# A Minibinder for an Aldolase/Citrate Lyase Domain Protein, Substitution by Substitution

The target is an HpcH/HpaI aldolase/citrate lyase domain-containing protein from Herpetosiphon. Every structure and every verdict on binding below is a computed prediction of interface quality, and none has been tested in the laboratory.

Target sequence: MPIDLAPHNPYGLTLTNAVLGRCGGFGAGTDRLANMANLGAIITDPLGTRDQALQLLPTTGGVLYRSSTRTWRRAQRDAAHWQTLNLPVLLTLQPRNLQDLQELLRNLQEGEWAAVVLDVEQSGELQHLVRWVELVRNQWEAPLLLQVATDQISQLTSIPQSIDGIMLGSGPRAKHGEHYGRLLGPAIEPLLLWGVERLRELSNTSLICSAASLASLASLQALGVQAIVLDSLLWTTSTHDVAQIHFNQQ

Starting minibinder, the first parent sequence: SDYVESPLRYLIEEAGDARRVAIDVIALSVFNPEWLSNVMEFLEENAERNRDFREVLEALRRELS

The predicted pose of the binder on its target:
């Protein structure tokens, strides 16, 4: 059954299925994603102003994660692969600050995106979120999603009205030895469930949540999440098993 | 298998370093321990014919020891 993740945007964000695959961050190749019949959209590698390598460190119950970022130069080399996916493509912008965002927006109109994901997980403070959203909206009228981590929710007193949906992605900032990053994995499931409830209290916009495990899907659906994102699970789950994942279907 | 070779080739291309790839594989296996077993089987079967896979296999054996 089709779902519209941006029902109040004139363009809409209509997907055939509520299971989204992230091809960034964890690096699933585009050829694998092209063969997955159960995905409703593909979410790109995070774009930043500097190339940054993926870093994963195992820890109890999860990983310490520092996402890769790609500059536009790198992303343009991959663009032909994105065009072969035959799925809506959601472009992820991961600025660290306003200057990064201004730079990333310069090339926004050079591709065909079903939505933009403004990923603020690298920002230290969200007090200027309205300004960030206004900068994007000056150039982008189609669906705009806001991606936050669980530990940023307490900084949100309201959701800018021009945001069409909210994506809840990562666990809190954390340290392991000399390394810093964000927690991911089964251990953050309680934080994601709590975070969804908090976000629903702030806004009636569409909610999209990373799946920390396949066991969490029923709980996320019961809490009113409209779509899930397969990040790390996409990497370590066979194509057959991904095809068996159902969300918001009758 | 379809979820072993493609991710492995991507990690090799991105990291350019067998030890980095091995650490990434171990970290990803937190989400699915069976996947690590499948990666090891694939590498053991293909290492003789592919230098990159051989180097990753050797690095994984060191990191897991």
């Amino acid at each position: 059954m089709p779902i519209d993740l941006a029902p109040h945007n004139p363009y809409g964000l209509t997907l055939t299925n509520a299971v989204l695959g992230r091809c960034g961050g964890f690096g699933a190749g585009t050829d694998r994603l092209a063969n997955m019949a159960n995905l409703g959209a593909i979410i790109t590698d995070p774009l930043g102003t500097r190339d940054q390598a993926l870093q994963l460190l195992p820890t109890t119950g999860g990983v310490l994660y520092r996402s890769s970022t790609r500059t536009w130069r790198r992303a343009q080399r991959d663009a032909a692969h994105w065009q072969t996916l035959n799925l809506p493509v959601l472009l992820t912008l991961q600025p660290r600050n306003l200057q990064d965002l201004q730079e990333l927006l310069r090339n926004l109109q050079e591709g065909e995106w079903a939505a933009v994901v403004l990923d603020v997980e690298q920002s230290g403070e969200l007090q200027h979120l309205v300004r960030w959203v206004e900068l994007v909206r000056n150039q982008w009228e189609a669906p705009l999603l806001l991606q936050v981590a669980t530990d940023q929710i307490s900084q949100l007193t309201s959701i800018p009205q021009s945001i069409d949906g909210i994506m809840l992605g990562s666990g809190p900032r954390a340290k392991h030895g000399e390394h810093y990053g964000r927690l991911l994995g089964p251990a953050i499931e309680p934080l994601l469930l709590w975070g969804v409830e908090r976000l629903r209290e702030l806004s009636n916009t569409s909610l999209i949540c990373s799946a920390a495990s396949l066991a969490s899907l029923a709980s996320l659906q019961a809490l009113g999440v409209q779509a899930i994102v397969l990040d790390s699970l996409l990497w370590t789950t066979s194509t057959h098993d991904v095809a068996q994942i159902h969300f918001n279907q009758q | 298998s379809d979820y072993v070779e493609s991710p492995l080739r991507y990690l090799i291309e991105e990291a350019g370093d067998a030890r980095r790839v091995a650490i990434d594989v171990i970290a990803l296996s937190v989400f699915n321990p069976e996947w690590l077993s499948n990666v090891m089987e694939f590498l053991e079967e293909n290492a003789e014919r592919n230098r990159d896979f051989r180097e990753v296999l050797e690095a994984l054996r060191r990191e897991l020891s």

## 1. Y10→Q / A27→F

Can you tell me whether predicted binding gets worse or better with the Y10→Q/A27→F candidate? Much worse, most likely, so the parent sequence stays. In the parent, binder Y10, on the first helix, lies against the target's F26, G27 and W235 and hydrogen-bonds to its R70. Binder A27, on the second helix, nestles among L56, L57, P58 and V63. The candidate has no reliable predicted placement, so its new contacts can't be read. Perhaps glutamine is a poor stand-in for an aromatic ring, or phenylalanine is too bulky for alanine's place; the pair can't say which.

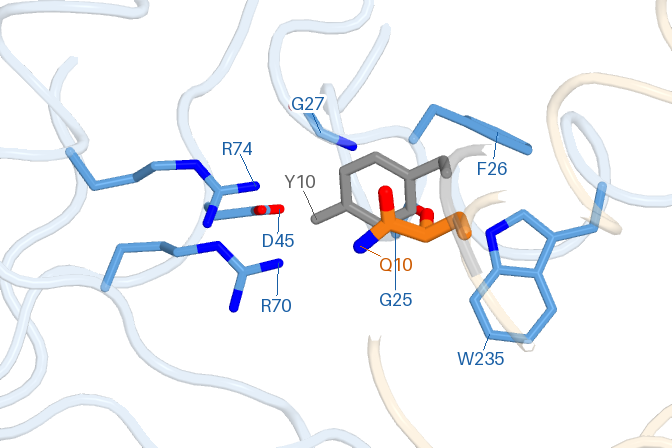
Y10→Q, with the old side chain in gray, the new one in orange and the target's residues, including F26, R70 and W235, in blue. Here and below, any dashes link polar atoms that lie close in one sampled model; the description keeps to bonds found in a majority of the models.

## 2. D2→Q / L28→S / W35→T

Does the D2→Q/L28→S/W35→T candidate bind the target less or more avidly than the parent sequence? Far less avidly, by prediction, and nothing is carried forward. Binder D2, in the leading loop, hydrogen-bonds to T239, including its backbone. L28, on the second helix, touches F26, L56 and W235, while W35, on the third, rests against T236. Again the model settles on no trustworthy pose. A plausible reason is that small, polar serine and threonine offer less greasy surface than leucine and tryptophan.

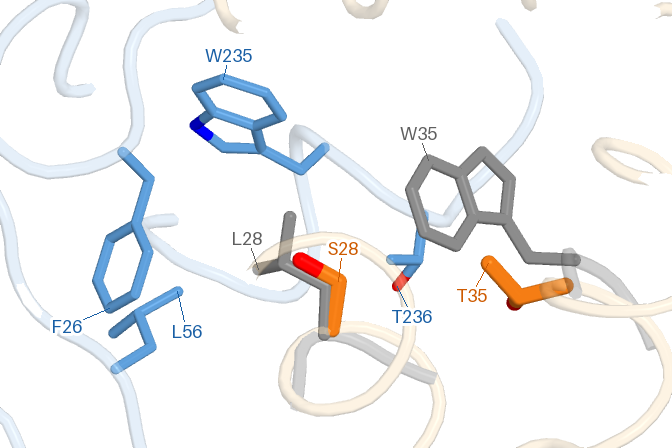
L28→S and W35→T, laid onto the parent's pose, near the target's F26, L56, W235 and T236.

## 3. E14→D / L28→D / F31→Y

After E14→D/L28→D/F31→Y, how well does this binder bind? Probably far less well than before, the prediction says, so the parent sequence is still the starting design. Binder E14, on the first helix, forms salt bridges with the target's R70 and R74. L28 lies against F26, L56 and W235, and F31, near the end of the second helix, against V63, L184, G185, P186 and S232. No dependable pose emerges to show what replaces these contacts. Placing a charged aspartate where L28 met mostly hydrophobic residues is one likely problem, though the other two substitutions may share the blame.

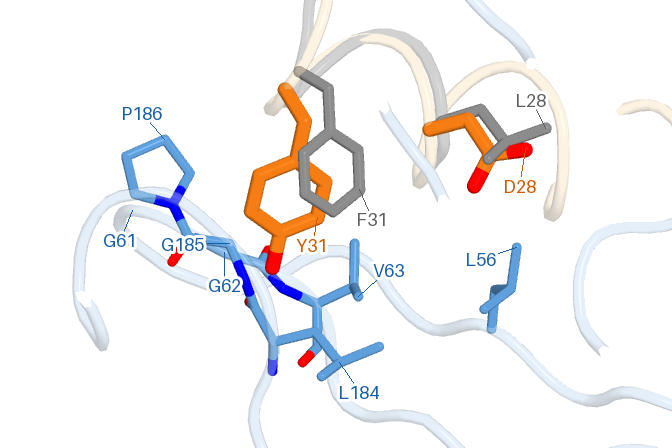
L28→D and F31→Y, laid onto the parent's pose, near the target's L56, V63, L184 and P186.

## 4. D2→S / S29→G / F31→I

Is binding to the target worse or better with D2→S/S29→G/F31→I? Better, most likely, according to the prediction, and all three substitutions enter the parent sequence. S2 now makes only slight contact with the target's R32 and T239, giving up D2's hydrogen bonds. Position 29, on the second helix, has no steady target contact either way. I31 keeps V63, G185 and P186 but loses L184 and S232. Elsewhere, binder W35 gains a hydrogen bond to the backbone of W235. Isoleucine is still hydrophobic, which may be why it is tolerated at 31, but the contacts don't reveal which substitution helps.

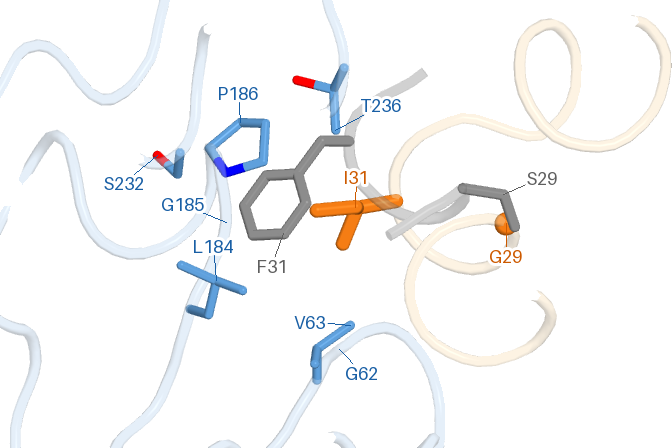
S29→G and F31→I, near the target's V63, L184, G185, P186 and S232.

## 5. P7→T / D24→N / E55→R

Would the P7→T/D24→N/E55→R candidate bind less or more avidly than the parent sequence? About equally, by prediction, and the parent is kept. Binder P7, on the first helix, leaves the target's W235, and T7 touches A28 instead. On the second helix, N24 does just what D24 did: it hydrogen-bonds to the backbone of L56 and rests against that residue. Position 55, on the fourth helix, has no steady contact before or after. Asparagine is close to aspartate in size and also polar, which probably explains the unchanged contacts at 24.

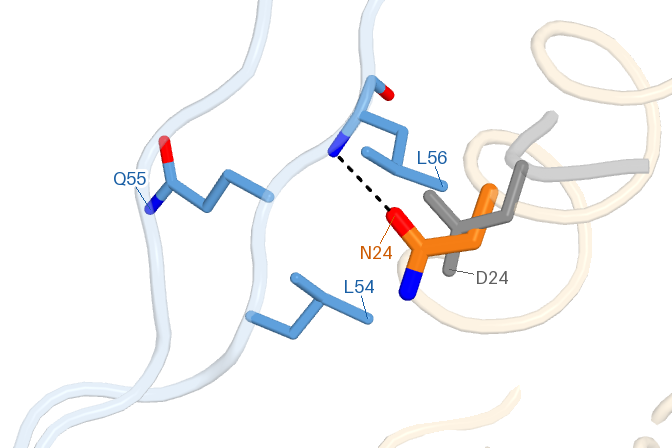
D24→N, near the target's L54, Q55 and L56.

## 6. L11→Q / R20→E

With L11→Q/R20→E in place, how well does the binder bind? Probably less well than before, on the model's estimate, so neither substitution is kept. Binder L11, on the first helix, rests against the target's W235; Q11 moves to F26 and hydrogen-bonds to the backbone of L54. R20, on the second helix, hydrogen-bonds to the backbone of L56, whereas E20 finds no steady partner. Binder Y10 also loses W235. Swapping a greasy side chain for a polar one beside an aromatic residue may cost more than the new hydrogen bond returns, but the two changes aren't separated.

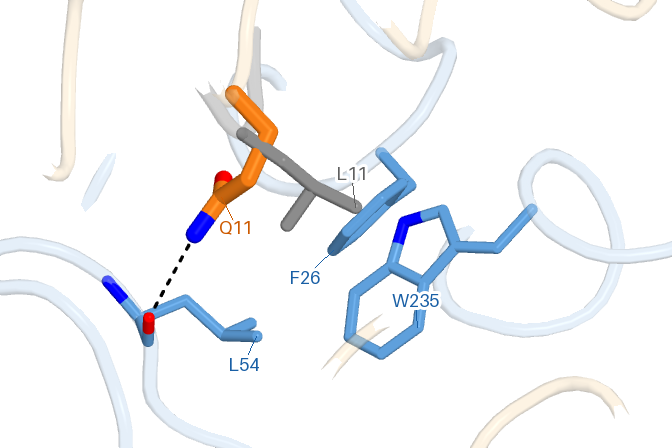
L11→Q, near the target's F26, L54 and W235.

## 7. Y3→F / L11→R / E14→L

Does predicted binding get worse or better with Y3→F/L11→R/E14→L? Much worse, most likely, and the parent sequence holds. Binder Y3, in the leading loop, lies against the target's T237 and S238, L11 touches W235, and E14 pairs with R70. The candidate has no believable pose, so the fate of each contact is unknown. The simplest suspicion falls on charge: leucine at 14 can't form a salt bridge with an arginine.

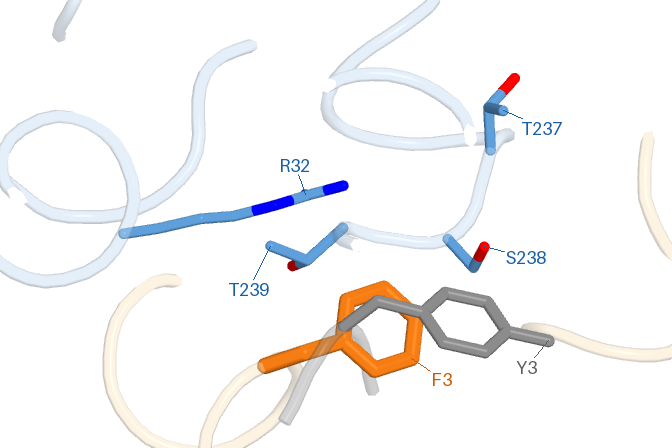
Y3→F, near the target's R32, T237, S238 and T239.

## 8. S6→H / L28→G

Is the S6→H/L28→G candidate a less or more avid binder than the parent sequence? Far less avid, by prediction, so both substitutions are dropped. Binder S6, on the first helix, hydrogen-bonds to the target's D31 and to the backbone of A28, and also touches R32. L28 sits against L56 and W235. The model again gives no confident arrangement. Glycine has no side chain with which to replace leucine's hydrophobic contact, a probable part of the trouble; the effect of histidine at 6 can't be judged separately.

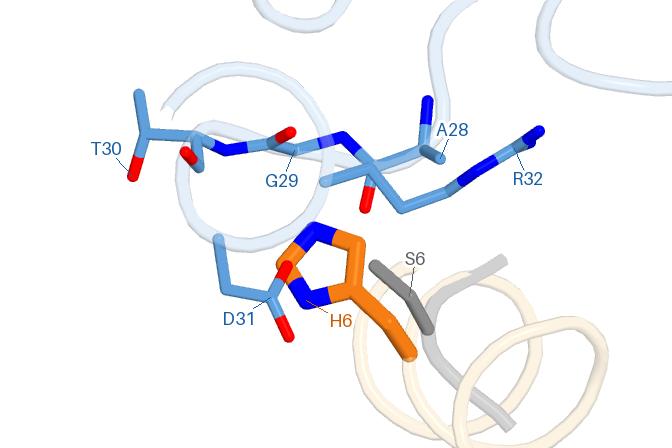
S6→H, laid onto the parent's pose, near the target's A28, D31 and R32.

## 9. L11→A / E14→R / A27→R

After L11→A/E14→R/A27→R, how well does this binder bind? Probably far less well, the prediction suggests, and the parent sequence doesn't change. L11 had touched the target's W235, E14 had paired with R70, and A27 had sat among L56, L57, P58 and V63. No reliable pose shows the replacements at work. Arginine at 14 would bring positive charge towards a positively charged target residue, which likely hurts, and the long arginine at 27 may hurt as well.

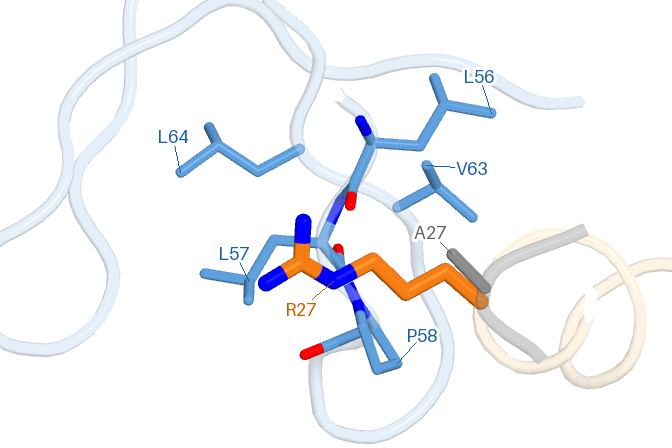
A27→R, laid onto the parent's pose, near the target's L56, L57, P58 and V63.

## 10. L11→V / A27→L / N32→I

Can you tell whether binding is worse or better with L11→V/A27→L/N32→I? Much worse, most likely, in the model's view, so the parent sequence remains. The L11 and A27 contacts are those just described. Binder N32, in the loop after the second helix, rests against the target's T236 and hydrogen-bonds to its backbone. The candidate's pose is too uncertain to read. Isoleucine's side chain can't make that hydrogen bond, a reasonable partial explanation, though the larger leucine at 27 is also a suspect.

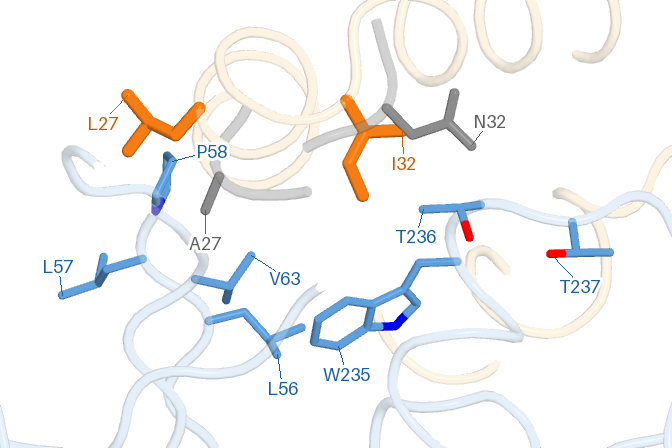
A27→L and N32→I, near the target's L56, V63, W235 and T236.

## 11. A15→H / V39→A

Does A15→H/V39→A make the candidate bind less or more avidly than the parent sequence? More avidly, by prediction, and both substitutions are carried forward. A15, on the first helix, had no steady target contact; H15 hydrogen-bonds to the backbone of the target's L54. Position 39, on the third helix, has no steady contact before or after. The new polar contact may account for the gain, but V39→A came along with it, so the credit isn't settled.

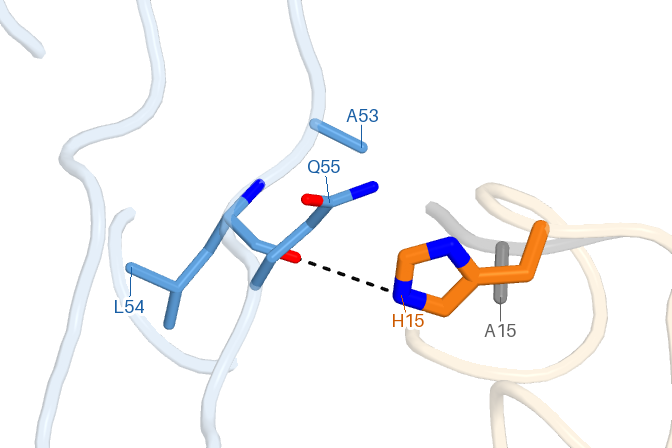
A15→H, near the target's A53, L54 and Q55.

## 12. P7→T / R20→D / D24→N

With P7→T/R20→D/D24→N, how well does the binder bind? Probably about as well as before, as predicted, and the parent sequence is retained. T7 trades the target's W235 for F26. D20 loses R20's contact with Q55 and its hydrogen bond to the backbone of L56, while N24 keeps both of D24's contacts with L56. Binder Y10 and L11 also let go of W235. The contacts don't explain why these losses appear to cost so little.

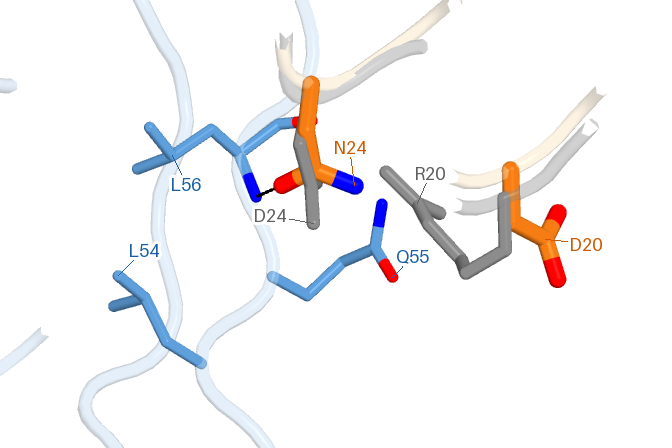
R20→D and D24→N, near the target's L54, Q55 and L56.

## 13. Y3→S / A27→V

Is predicted binding worse or better with Y3→S/A27→V? Much worse, most likely, and neither substitution is kept. Binder Y3 had touched the target's R32, T236, T237 and S238; S3 reaches only S238. V27 still lies against L56, L57, P58 and V63. Binder H15 and D24 lose their hydrogen bonds to the backbones of L54 and L56. Serine's small side chain probably can't replace tyrosine's broad ring, but valine's added bulk may contribute too.

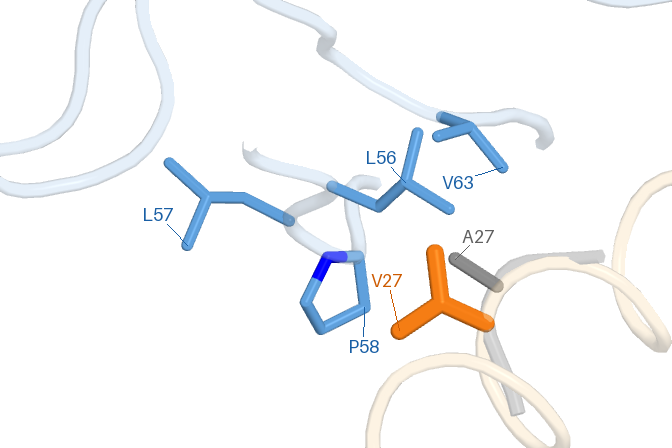
A27→V, near the target's L56, L57, P58 and V63.

## 14. L11→R / I23→L / L28→G

Would the L11→R/I23→L/L28→G candidate bind less or more avidly than the parent sequence? Far less avidly, by prediction, so the parent stands. R11 keeps touching the target's W235 and adds a hydrogen bond to the backbone of G25. On the second helix, L23 shifts from L57 to P58, and G28 loses L56, keeping only faint contact with W235 and T236. Binder D24 loses its hydrogen bond to the backbone of L56. The missing leucine side chain at 28 is a likely contributor, not a proven sole cause.

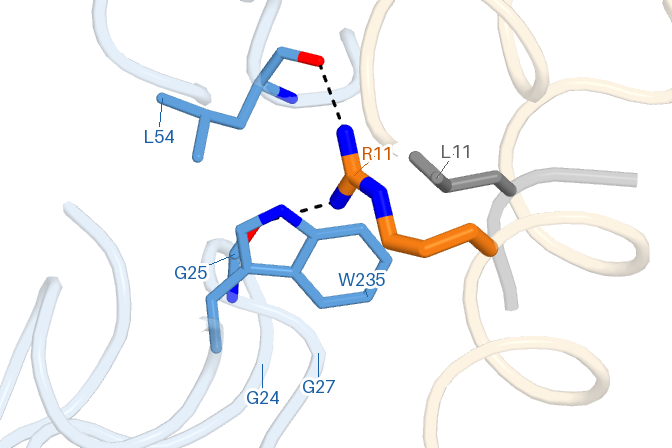
L11→R, near the target's G25, L54 and W235.

## 15. S6→G / D24→N / W35→F

After S6→G/D24→N/W35→F, how well does this binder bind? Probably better than before, the prediction says, and all three substitutions join the parent sequence. G6 gives up a hydrogen bond to the target's D31. N24 keeps D24's contacts with L56. F35 still rests against T236 but loses W35's hydrogen bond to the backbone of W235. Binder Y10 gains L54, while P7 and L11 lose W235 and R20 loses its hydrogen bond to L56. Phenylalanine keeps an aromatic ring at 35, yet the contacts as a whole don't explain the improvement.

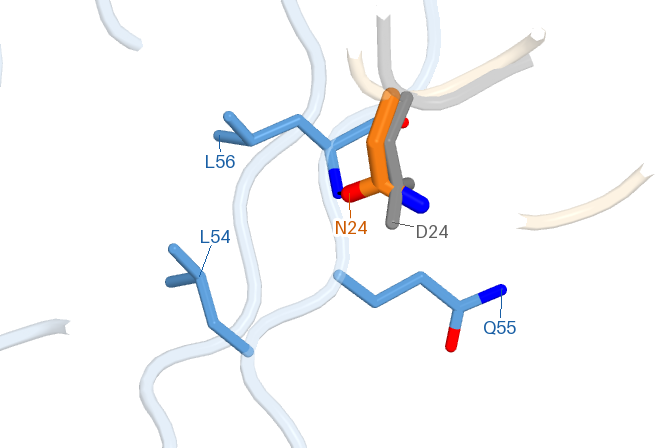
D24→N, near the target's L54, Q55 and L56.

## 16. I23→R / V30→I

Does binding to the target get worse or better with I23→R/V30→I? Worse, most likely, in the model's judgment, so the parent sequence is left as it was. Binder I23 rests against the target's L57, whereas R23 only grazes L56, L57 and P58. I30, further along the same helix, keeps V30's contacts with G62 and V63 and adds P58. A charged arginine probably suits this hydrophobic patch poorly, though V30→I isn't cleared.

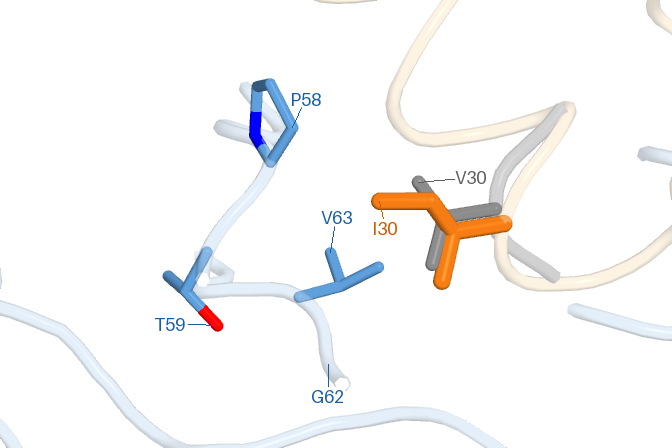
V30→I, near the target's P58, G62 and V63.

The overall best is therefore the parent sequence that came out of the fifteenth trial, predicted to bind far better than the starting design: SSYVEGPLRYLIEEHGDARRVAINVIALGVINPEFLSNAMEFLEENAERNRDFREVLEALRRELS

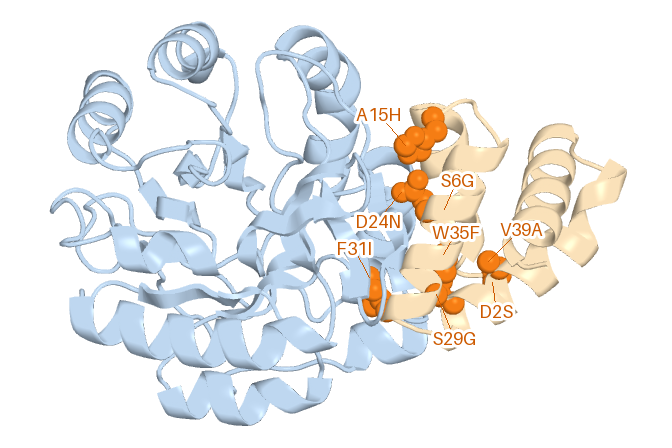
The whole final complex, with the target in pale blue, the binder in pale orange and the side chains that differ from the start as orange spheres.

## What this target wants from a binder

The predictions favor a second helix that is hydrophobic where it meets the target's L56, L57, P58 and V63. Keep alanine at binder position 27: phenylalanine, arginine, leucine and valine all appear in much weaker candidates, though always with other changes. Keep leucine at 28, where serine, aspartate and glycine share that record. Isoleucine serves at 23 and 31, and valine at 30.

Around this core, favor tyrosine at 3 and 10, glutamate at 14 to face the target's R70 and R74, and asparagine at 32 to hydrogen-bond to the backbone of T236. Every replacement tried at these positions came in a far weaker candidate, never alone. At 24, aspartate and asparagine make the same contacts with L56. Histidine at 15 and phenylalanine at 35 belong to the best design, but their separate effects are unknown.

Leucine at 11 is the cautious choice, even though its contact with W235 comes and goes without a matching loss. Threonine at 7 looks tolerable. Above all, avoid charge or lost side chains in the hydrophobic patch, extra bulk at 27, and anything but an acid opposite the target's arginines.